# Side-chain changes in a minibinder against a YrhA family protein

Target, a YrhA family protein from an unclassified Brenneria: MTEIEAVVIMINRLADQLGYPKTPGYQGPLPYYDFGRKIAIDQPHFWQEYGAFVRLTDGFEIDGTRICGIESDEESSEYNRLKDNNDWLTLIPELYNDSMDGLIVIGADGTDTFVYDTASQRFEARDRIAIDTAYSSYGTLAELLAELVKQLMDVNQEYDRN

Starting minibinder, 91 residues: SELEAELKRLRREADDLLKKMRKFDEGKGTLEEIQEEARKTEKTIADLEERIANSTDEEEIYKLKIILQIFANSLSYLKRLIRKAEAEARQ

Predicted starting complex, target first:
């Protein structure tokens, strides 16, 4: 069992425990996105990591922590498409920040943005306001997700799970 | 334009909310303060939904939906903070 498989199993357990829907894996062809913002078209490490994740679950949102998927669910996850979360950075100048150059946005929570930094080829949690401040940096997506799962588990250990 | 000014205002509101959520996450807010921010966020979301429903401009709708996403995510996080604060108050 791969690290990404193990972490997705834990994500799905948390979704069940907390009453969130589980998301099936994306089964279509992986897209060829031009993210703009000085991001080269060819991102093989990103798509190897993120591709493996979306095949298992096409994004998720649990308790305010979300990771983007490829295909929208118009009723529950339309806000969570990878393409849309990266398009607005170039299409809405009022939201543009030069510190987002080279970063593929893959998700967020209430205080952090989760990104792939194309220059370093690492998955990071960065401050949503001071985006040039990285709180954590990992070589794989599974490592980032494992930390997010740990944080969600820690916050929810005292809940009565009726 | 009026849309540009509104998007700037909404961005400032989202940034202010983010700063408050950081303080709440650090334990620097009361349950009542967190609930008030959640109510304000719910109103912002409802206002955005109404504007989207009443618009016929596809570019405006797209931009407003992106902003709506920011507040919807924040509301989900505020609800987590409320549950945490309520659990602590049971002590």
């Amino acid at each position: 069992m791969t690290e990404i498989e193990a972490v997705v199993i834990m994500i799905n357990r948390l979704a069940d425990q907390l009453g969130y829907p589980k998301t099936p894996g994306y089964q279509g062809p992986l897209p060829y996105y031009d993210f703009g913002r000085k991001i080269a078209i060819d991102q093989p490490h990103f798509w190897q990591e993120y591709g493996a994740f979306v095949r298992l679950t096409d994004g998720f949102e649990i308790d305010g922590t979300r990771i983007c998927g490829i295909e929208s669910d118009e009723e529950s996850s339309e806000y969570n498409r990878l393409k849309d979360n990266n398009d607005w950075l170039t299409l809405i100048p009022e939201l543009y920040n030069d510190s987002m150059d080279g970063l593929i946005v893959i998700g967020a929570d209430g205080t952090d943005t989760f990104v792939y930094d194309t220059a370093s080829q690492r998955f990071e949690a960065r401050d949503r306001i001071a985006i040039d401040t990285a709180y954590s940096s990992y070589g794989t997506l599974a490592e980032l997700l494992a930390e997010l799962v740990k944080q969600l588990m820690d916050v929810n250990q005292e809940y009565d799970r009726n | 334009s009026e849309l540009e000014a509104e998007l700037k205002r909404l961005r400032r509101e989202a940034d202010d909310l983010l700063k408050k959520m950081r303080k709440f996450d650090e334990g620097k807010g009361t349950l009542e303060e967190i609930q008030e921010e959640a109510r304000k966020t719910e109103k912002t979301i409802a206002d955005l939904e109404e504007r989207i429903a009443n618009s016929t401009d596809e570019e405006e709708i797209y931009k407003l939906k992106i902003i709506l996403q920011i507040f919807a995510n924040s509301l989900s996080y505020l609800k987590r903070l409320i549950r945490k604060a309520e659990a602590e108050a049971r002590q």

The target site has a hydrophobic helical patch (Trp88, Leu91, Ile92 and Leu95) beside Glu94, along with loops carrying Asp63, Gly110, Arg128 and Ile129. The binder meets it with helices 1 and 3. All structures and binding outcomes here come from computation, and none has been measured. Each step mutates the parent sequence, meaning the best design so far, and is compared with it.

## Step 1: isoleucine 66 to alanine

Binder Ile66, on helix 3, rests against target Trp88 and Ile92. The mutation is predicted to improve binding greatly and enters the parent sequence. Ala66 touches only Trp88, which binder Tyr62 and Gln69 now also lean on. A small side chain probably lets the helix settle closer.

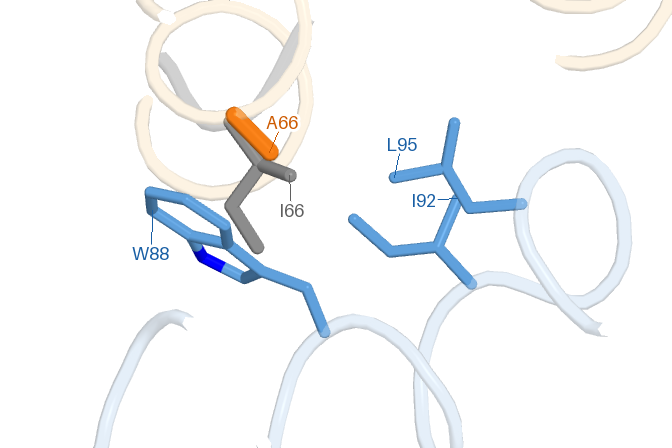
Isoleucine 66 (gray, old) to alanine (orange, new), with target Trp88, Ile92 and Leu95 in blue. Each close-up shows one of several predicted models, with close polar atoms joined by dashes; the text counts only contacts that most of the models share.

## Step 2: tyrosine 62 to lysine

On helix 3, Tyr62 contacts target Trp88 and Leu91 and hydrogen-bonds to the tryptophan. The variant scores far below the parent sequence and is dropped. Lys62 keeps only Leu91. Losing all contact with Trp88 while bringing a positive charge to a hydrophobic patch may be the cost.

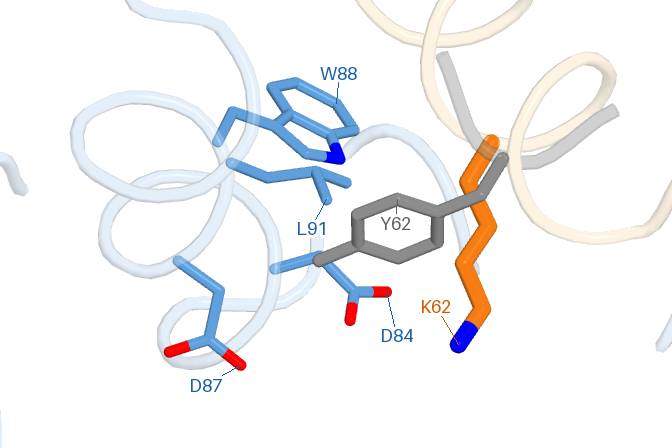
Tyrosine 62 to lysine, with target Asp84, Asp87, Trp88 and Leu91.

## Step 3: asparagine 73 to glutamine

Asn73 of helix 3 hydrogen-bonds to target Glu61 and the Gly64 backbone, and touches target Arg66. Predicted binding is essentially unchanged, so asparagine stays. The longer glutamine bonds instead to target Arg66 and the Ala108 backbone, apparently an even trade.

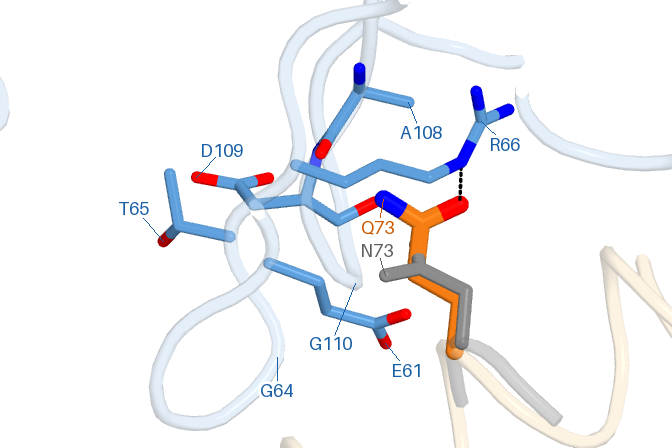
Asparagine 73 to glutamine, with target Glu61, Gly64, Arg66 and Ala108.

## Step 4: alanine 66 to lysine

Binder Ala66 sits against target Trp88. The lysine variant is a much poorer predicted binder and is set aside. Lys66 reaches target Ile92 and forms a salt bridge with target Asp84, but binder Tyr62 and Gln69 lose their packing against Trp88. The long side chain seems to undo the close fit that alanine allows.

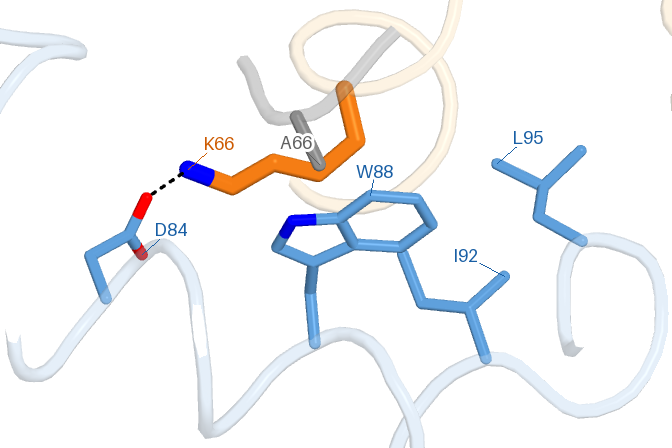
Alanine 66 to lysine, with target Asp84, Trp88 and Ile92.

## Step 5: isoleucine 67 to phenylalanine

Ile67, on helix 3, touches target Leu95. Phenylalanine is predicted to boost binding substantially and is carried forward. The ring has the same partner and may cover it more fully. Elsewhere, binder Arg22 and Lys65 gain salt bridges to target Asp112 and Glu78, respectively, and binder Glu4 no longer sits close to the like charge of target Glu94. A wider adjustment of the interface may therefore contribute.

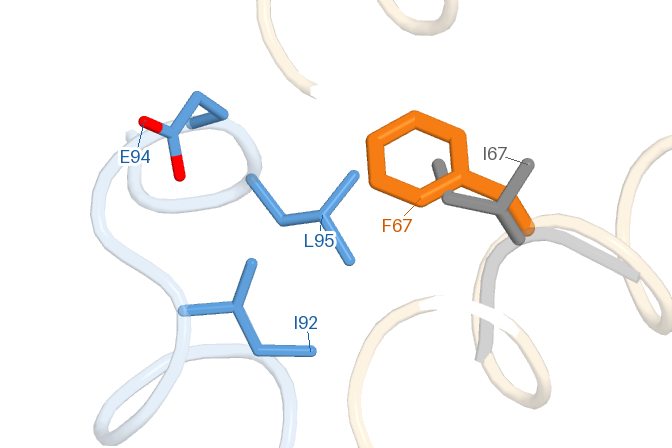
Isoleucine 67 to phenylalanine, with target Ile92, Glu94 and Leu95.

## Step 6: lysine 19 to arginine

Lys19 of helix 1 lies against target Ile129. The variant scores level with the parent sequence, which is retained. Arginine makes the same contact, suggesting that either long, positive side chain serves.

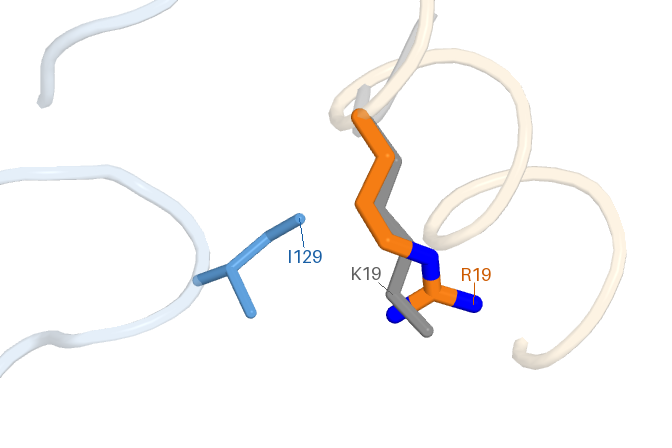
Lysine 19 to arginine, with target Ile129.

## Step 7: glutamate 4 to lysine

Near the start of helix 1, Glu4 only grazes target Glu94. Reversing its charge leaves predicted binding about the same, and glutamate stays. Lys4 is just as peripheral, probably too distant for the opposite charges to matter.

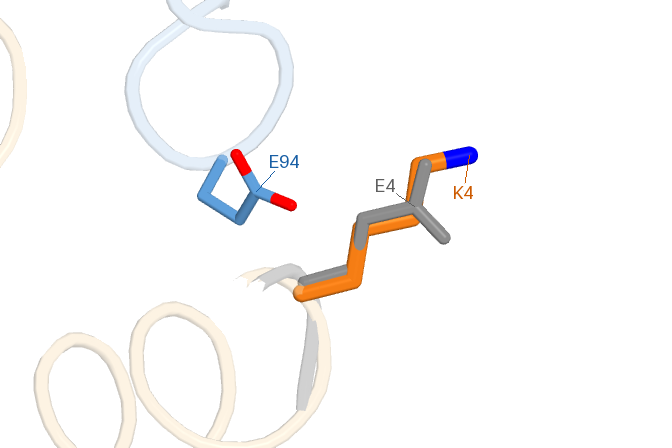
Glutamate 4 to lysine, with target Glu94.

## Step 8: tyrosine 62 to asparagine

Binder Tyr62 lies across target Trp88 and Leu91. The asparagine variant is a comparable predicted binder and is not adopted. Asn62 gives up that packing but hydrogen-bonds to Trp88. Set beside lysine, this suggests that a ring is dispensable if a neutral side chain still engages the tryptophan.

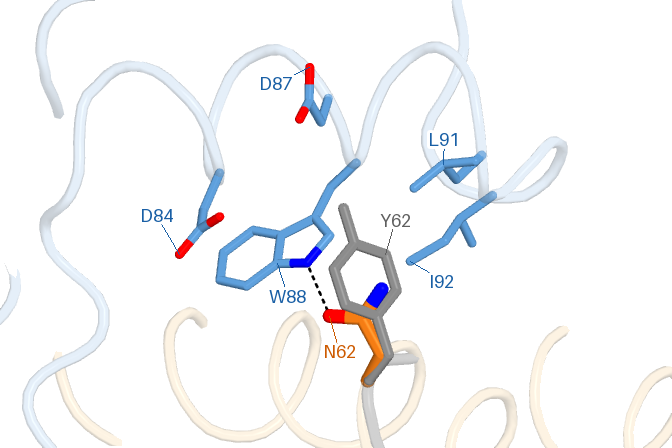
Tyrosine 62 to asparagine, with target Trp88, Leu91 and Ile92.

## Step 9: glutamine 91 to isoleucine

Gln91, the binder's last residue, brushes target Glu158 and Asn162. The mutation has little effect on predicted binding, and the parent sequence stands. Isoleucine finds no stable partner, so this end of the chain likely contributes little.

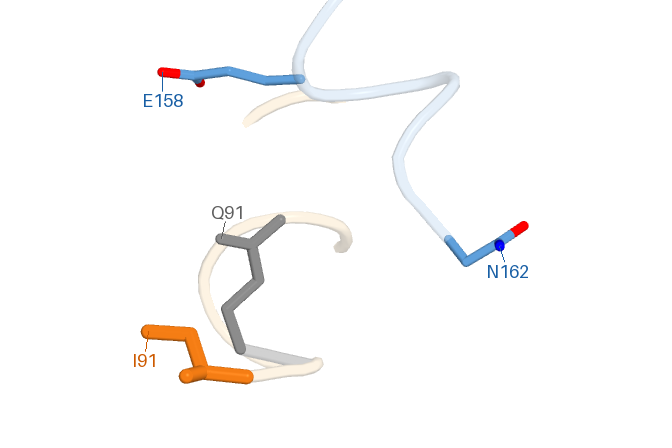
Glutamine 91 to isoleucine, with target Glu158 and Asn162.

## Step 10: aspartate 15 to phenylalanine

Asp15 on helix 1 has only marginal contact with target Ile129. The variant scores about even with the parent sequence and is not kept. Phe15 does settle against Ile129, and binder Lys8 and Arg11 against target Glu94. The contacts do not explain why this brings no gain.

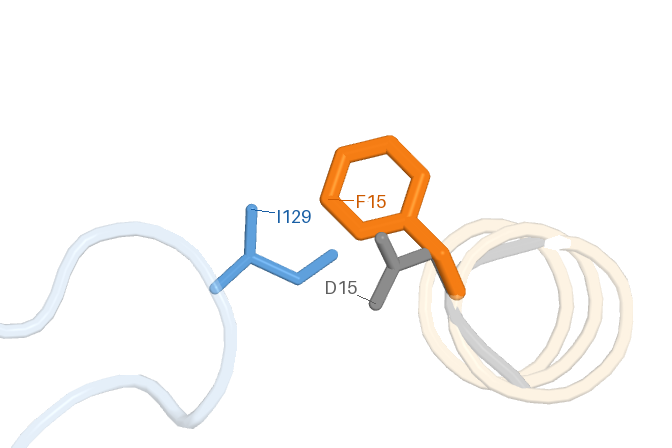
Aspartate 15 to phenylalanine, with target Ile129.

## Step 11: alanine 66 to leucine

The methyl group of binder Ala66 meets target Trp88. Leucine is predicted to impair binding, so alanine remains. Leu66 reaches target Trp88, Ile92 and Leu95, but binder Phe67 loses Leu95 and binder Gln69 loses Trp88. Isoleucine, lysine and leucine all trail alanine, which points to size: even a hydrophobic side chain can displace its neighbours' contacts.

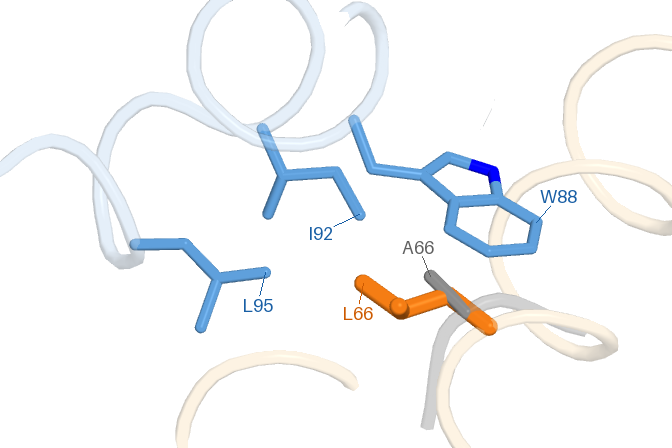
Alanine 66 to leucine, with target Trp88, Ile92 and Leu95.

## Step 12: lysine 8 to alanine

Lys8 of helix 1 scarcely reaches target Glu94. Predicted binding holds steady, and lysine is retained. Ala8 is also at the fringe of Glu94, so the positive charge appears to add little.

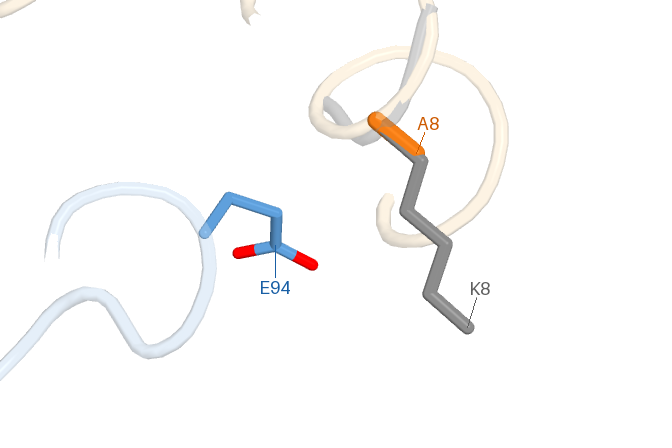
Lysine 8 to alanine, with target Glu94.

## Step 13: serine 76 to lysine

Binder Ser76, on helix 3, skims target Glu61, Asp63 and Gly64. The variant scores alongside the parent sequence and does not replace it. Lys76 forms a salt bridge with Glu61, whose benefit may be offset by the cost of ordering a flexible side chain and stripping water from the charges.

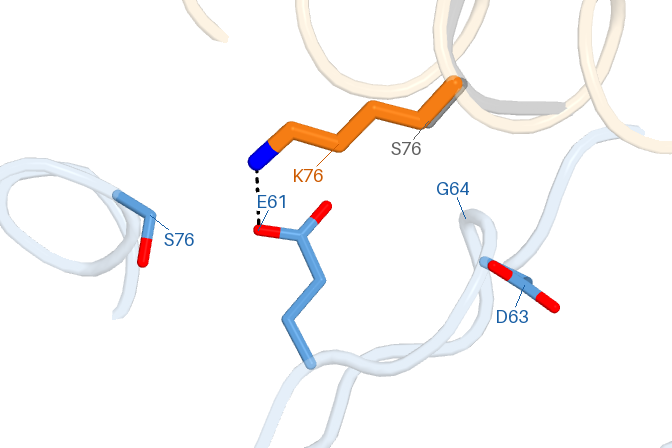
Serine 76 to lysine, with target Glu61, Asp63 and Gly64.

## Step 14: leucine 18 to phenylalanine

Leu18 on helix 1 nestles against target Arg128 and Ile129. The variant is a better predicted binder and becomes the parent sequence. Phe18 keeps both partners, and binder Asp15 now rests on Ile129 too. The broad ring plausibly covers the nonpolar parts of this loop better.

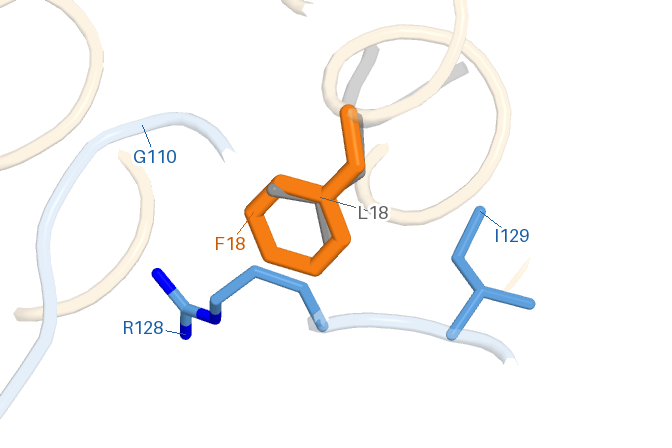
Leucine 18 to phenylalanine, with target Gly110, Arg128 and Ile129.

## Step 15: tyrosine 62 to phenylalanine

Binder Tyr62 now contacts target Trp88, Leu91 and Ile92. Removing its hydroxyl makes no clear difference to predicted binding, and tyrosine stays. Phe62 keeps those partners, adds target Asp87 and bonds to Trp88 through its own backbone. The hydroxyl seems unnecessary.

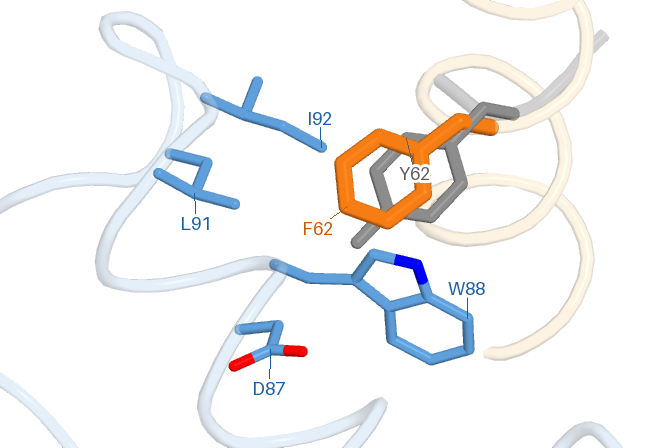
Tyrosine 62 to phenylalanine, with target Asp87, Trp88, Leu91 and Ile92.

## Step 16: glutamate 4 to asparagine

Binder Glu4 lies just within reach of target Glu94. Asparagine scores about the same and is not carried forward. Its contact is equally faint, and with negative, positive and neutral residues faring alike, charge here appears unimportant.

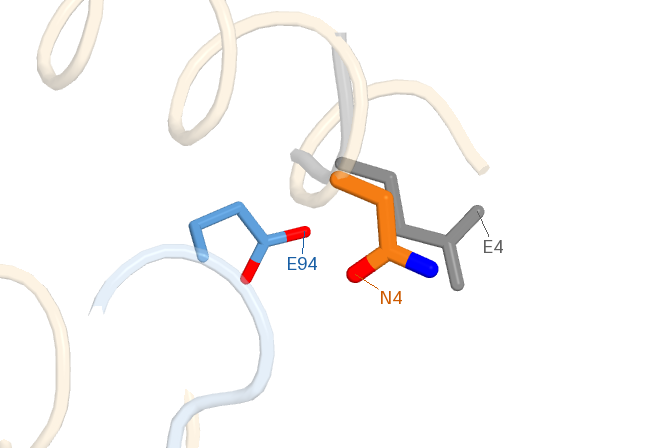
Glutamate 4 to asparagine, with target Glu94.

## The resulting design

The best design overall: SELEAELKRLRREADDLFKKMRKFDEGKGTLEEIQEEARKTEKTIADLEERIANSTDEEEIYKLKAFLQIFANSLSYLKRLIRKAEAEARQ

It combines isoleucine 66 to alanine, isoleucine 67 to phenylalanine and leucine 18 to phenylalanine. It is a far better predicted binder than the starting sequence, and its interface is modelled with confidence.

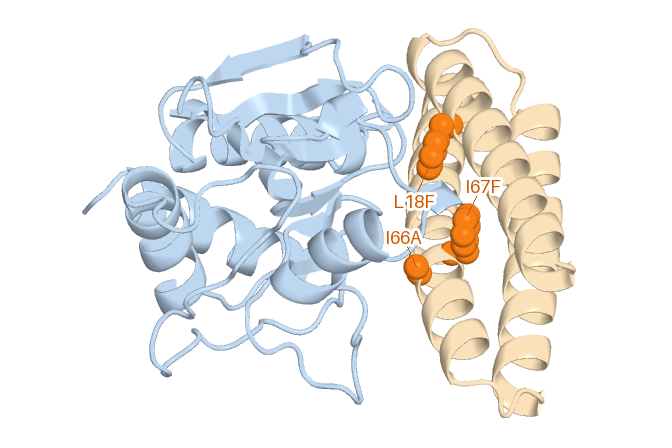
The final complex, with the target pale blue, the binder pale orange and side chains that differ from the start as orange spheres.

## What this target wants from a binder

The predictions favor a small residue at binder position 66, against target Trp88, and phenylalanine at 67, against target Leu95. They also favor phenylalanine at 18, over target Arg128 and Ile129. Position 62 accepts tyrosine, phenylalanine or asparagine, all neutral and all in contact with Trp88.

Polar contacts surround this core in the model: binder Arg22 pairs with target Asp112 and Asp127, binder Lys65 with target Glu78, and binder Arg83 with target Asp63, although no step tests these pairs. The mutations tried at binder positions 4, 8, 15, 19, 73, 76 and 91 change little, even when they add contacts.

The predictions disfavor lysine at 62 and bulk at 66, where a larger side chain appears to gain its own contacts at the expense of its neighbours'.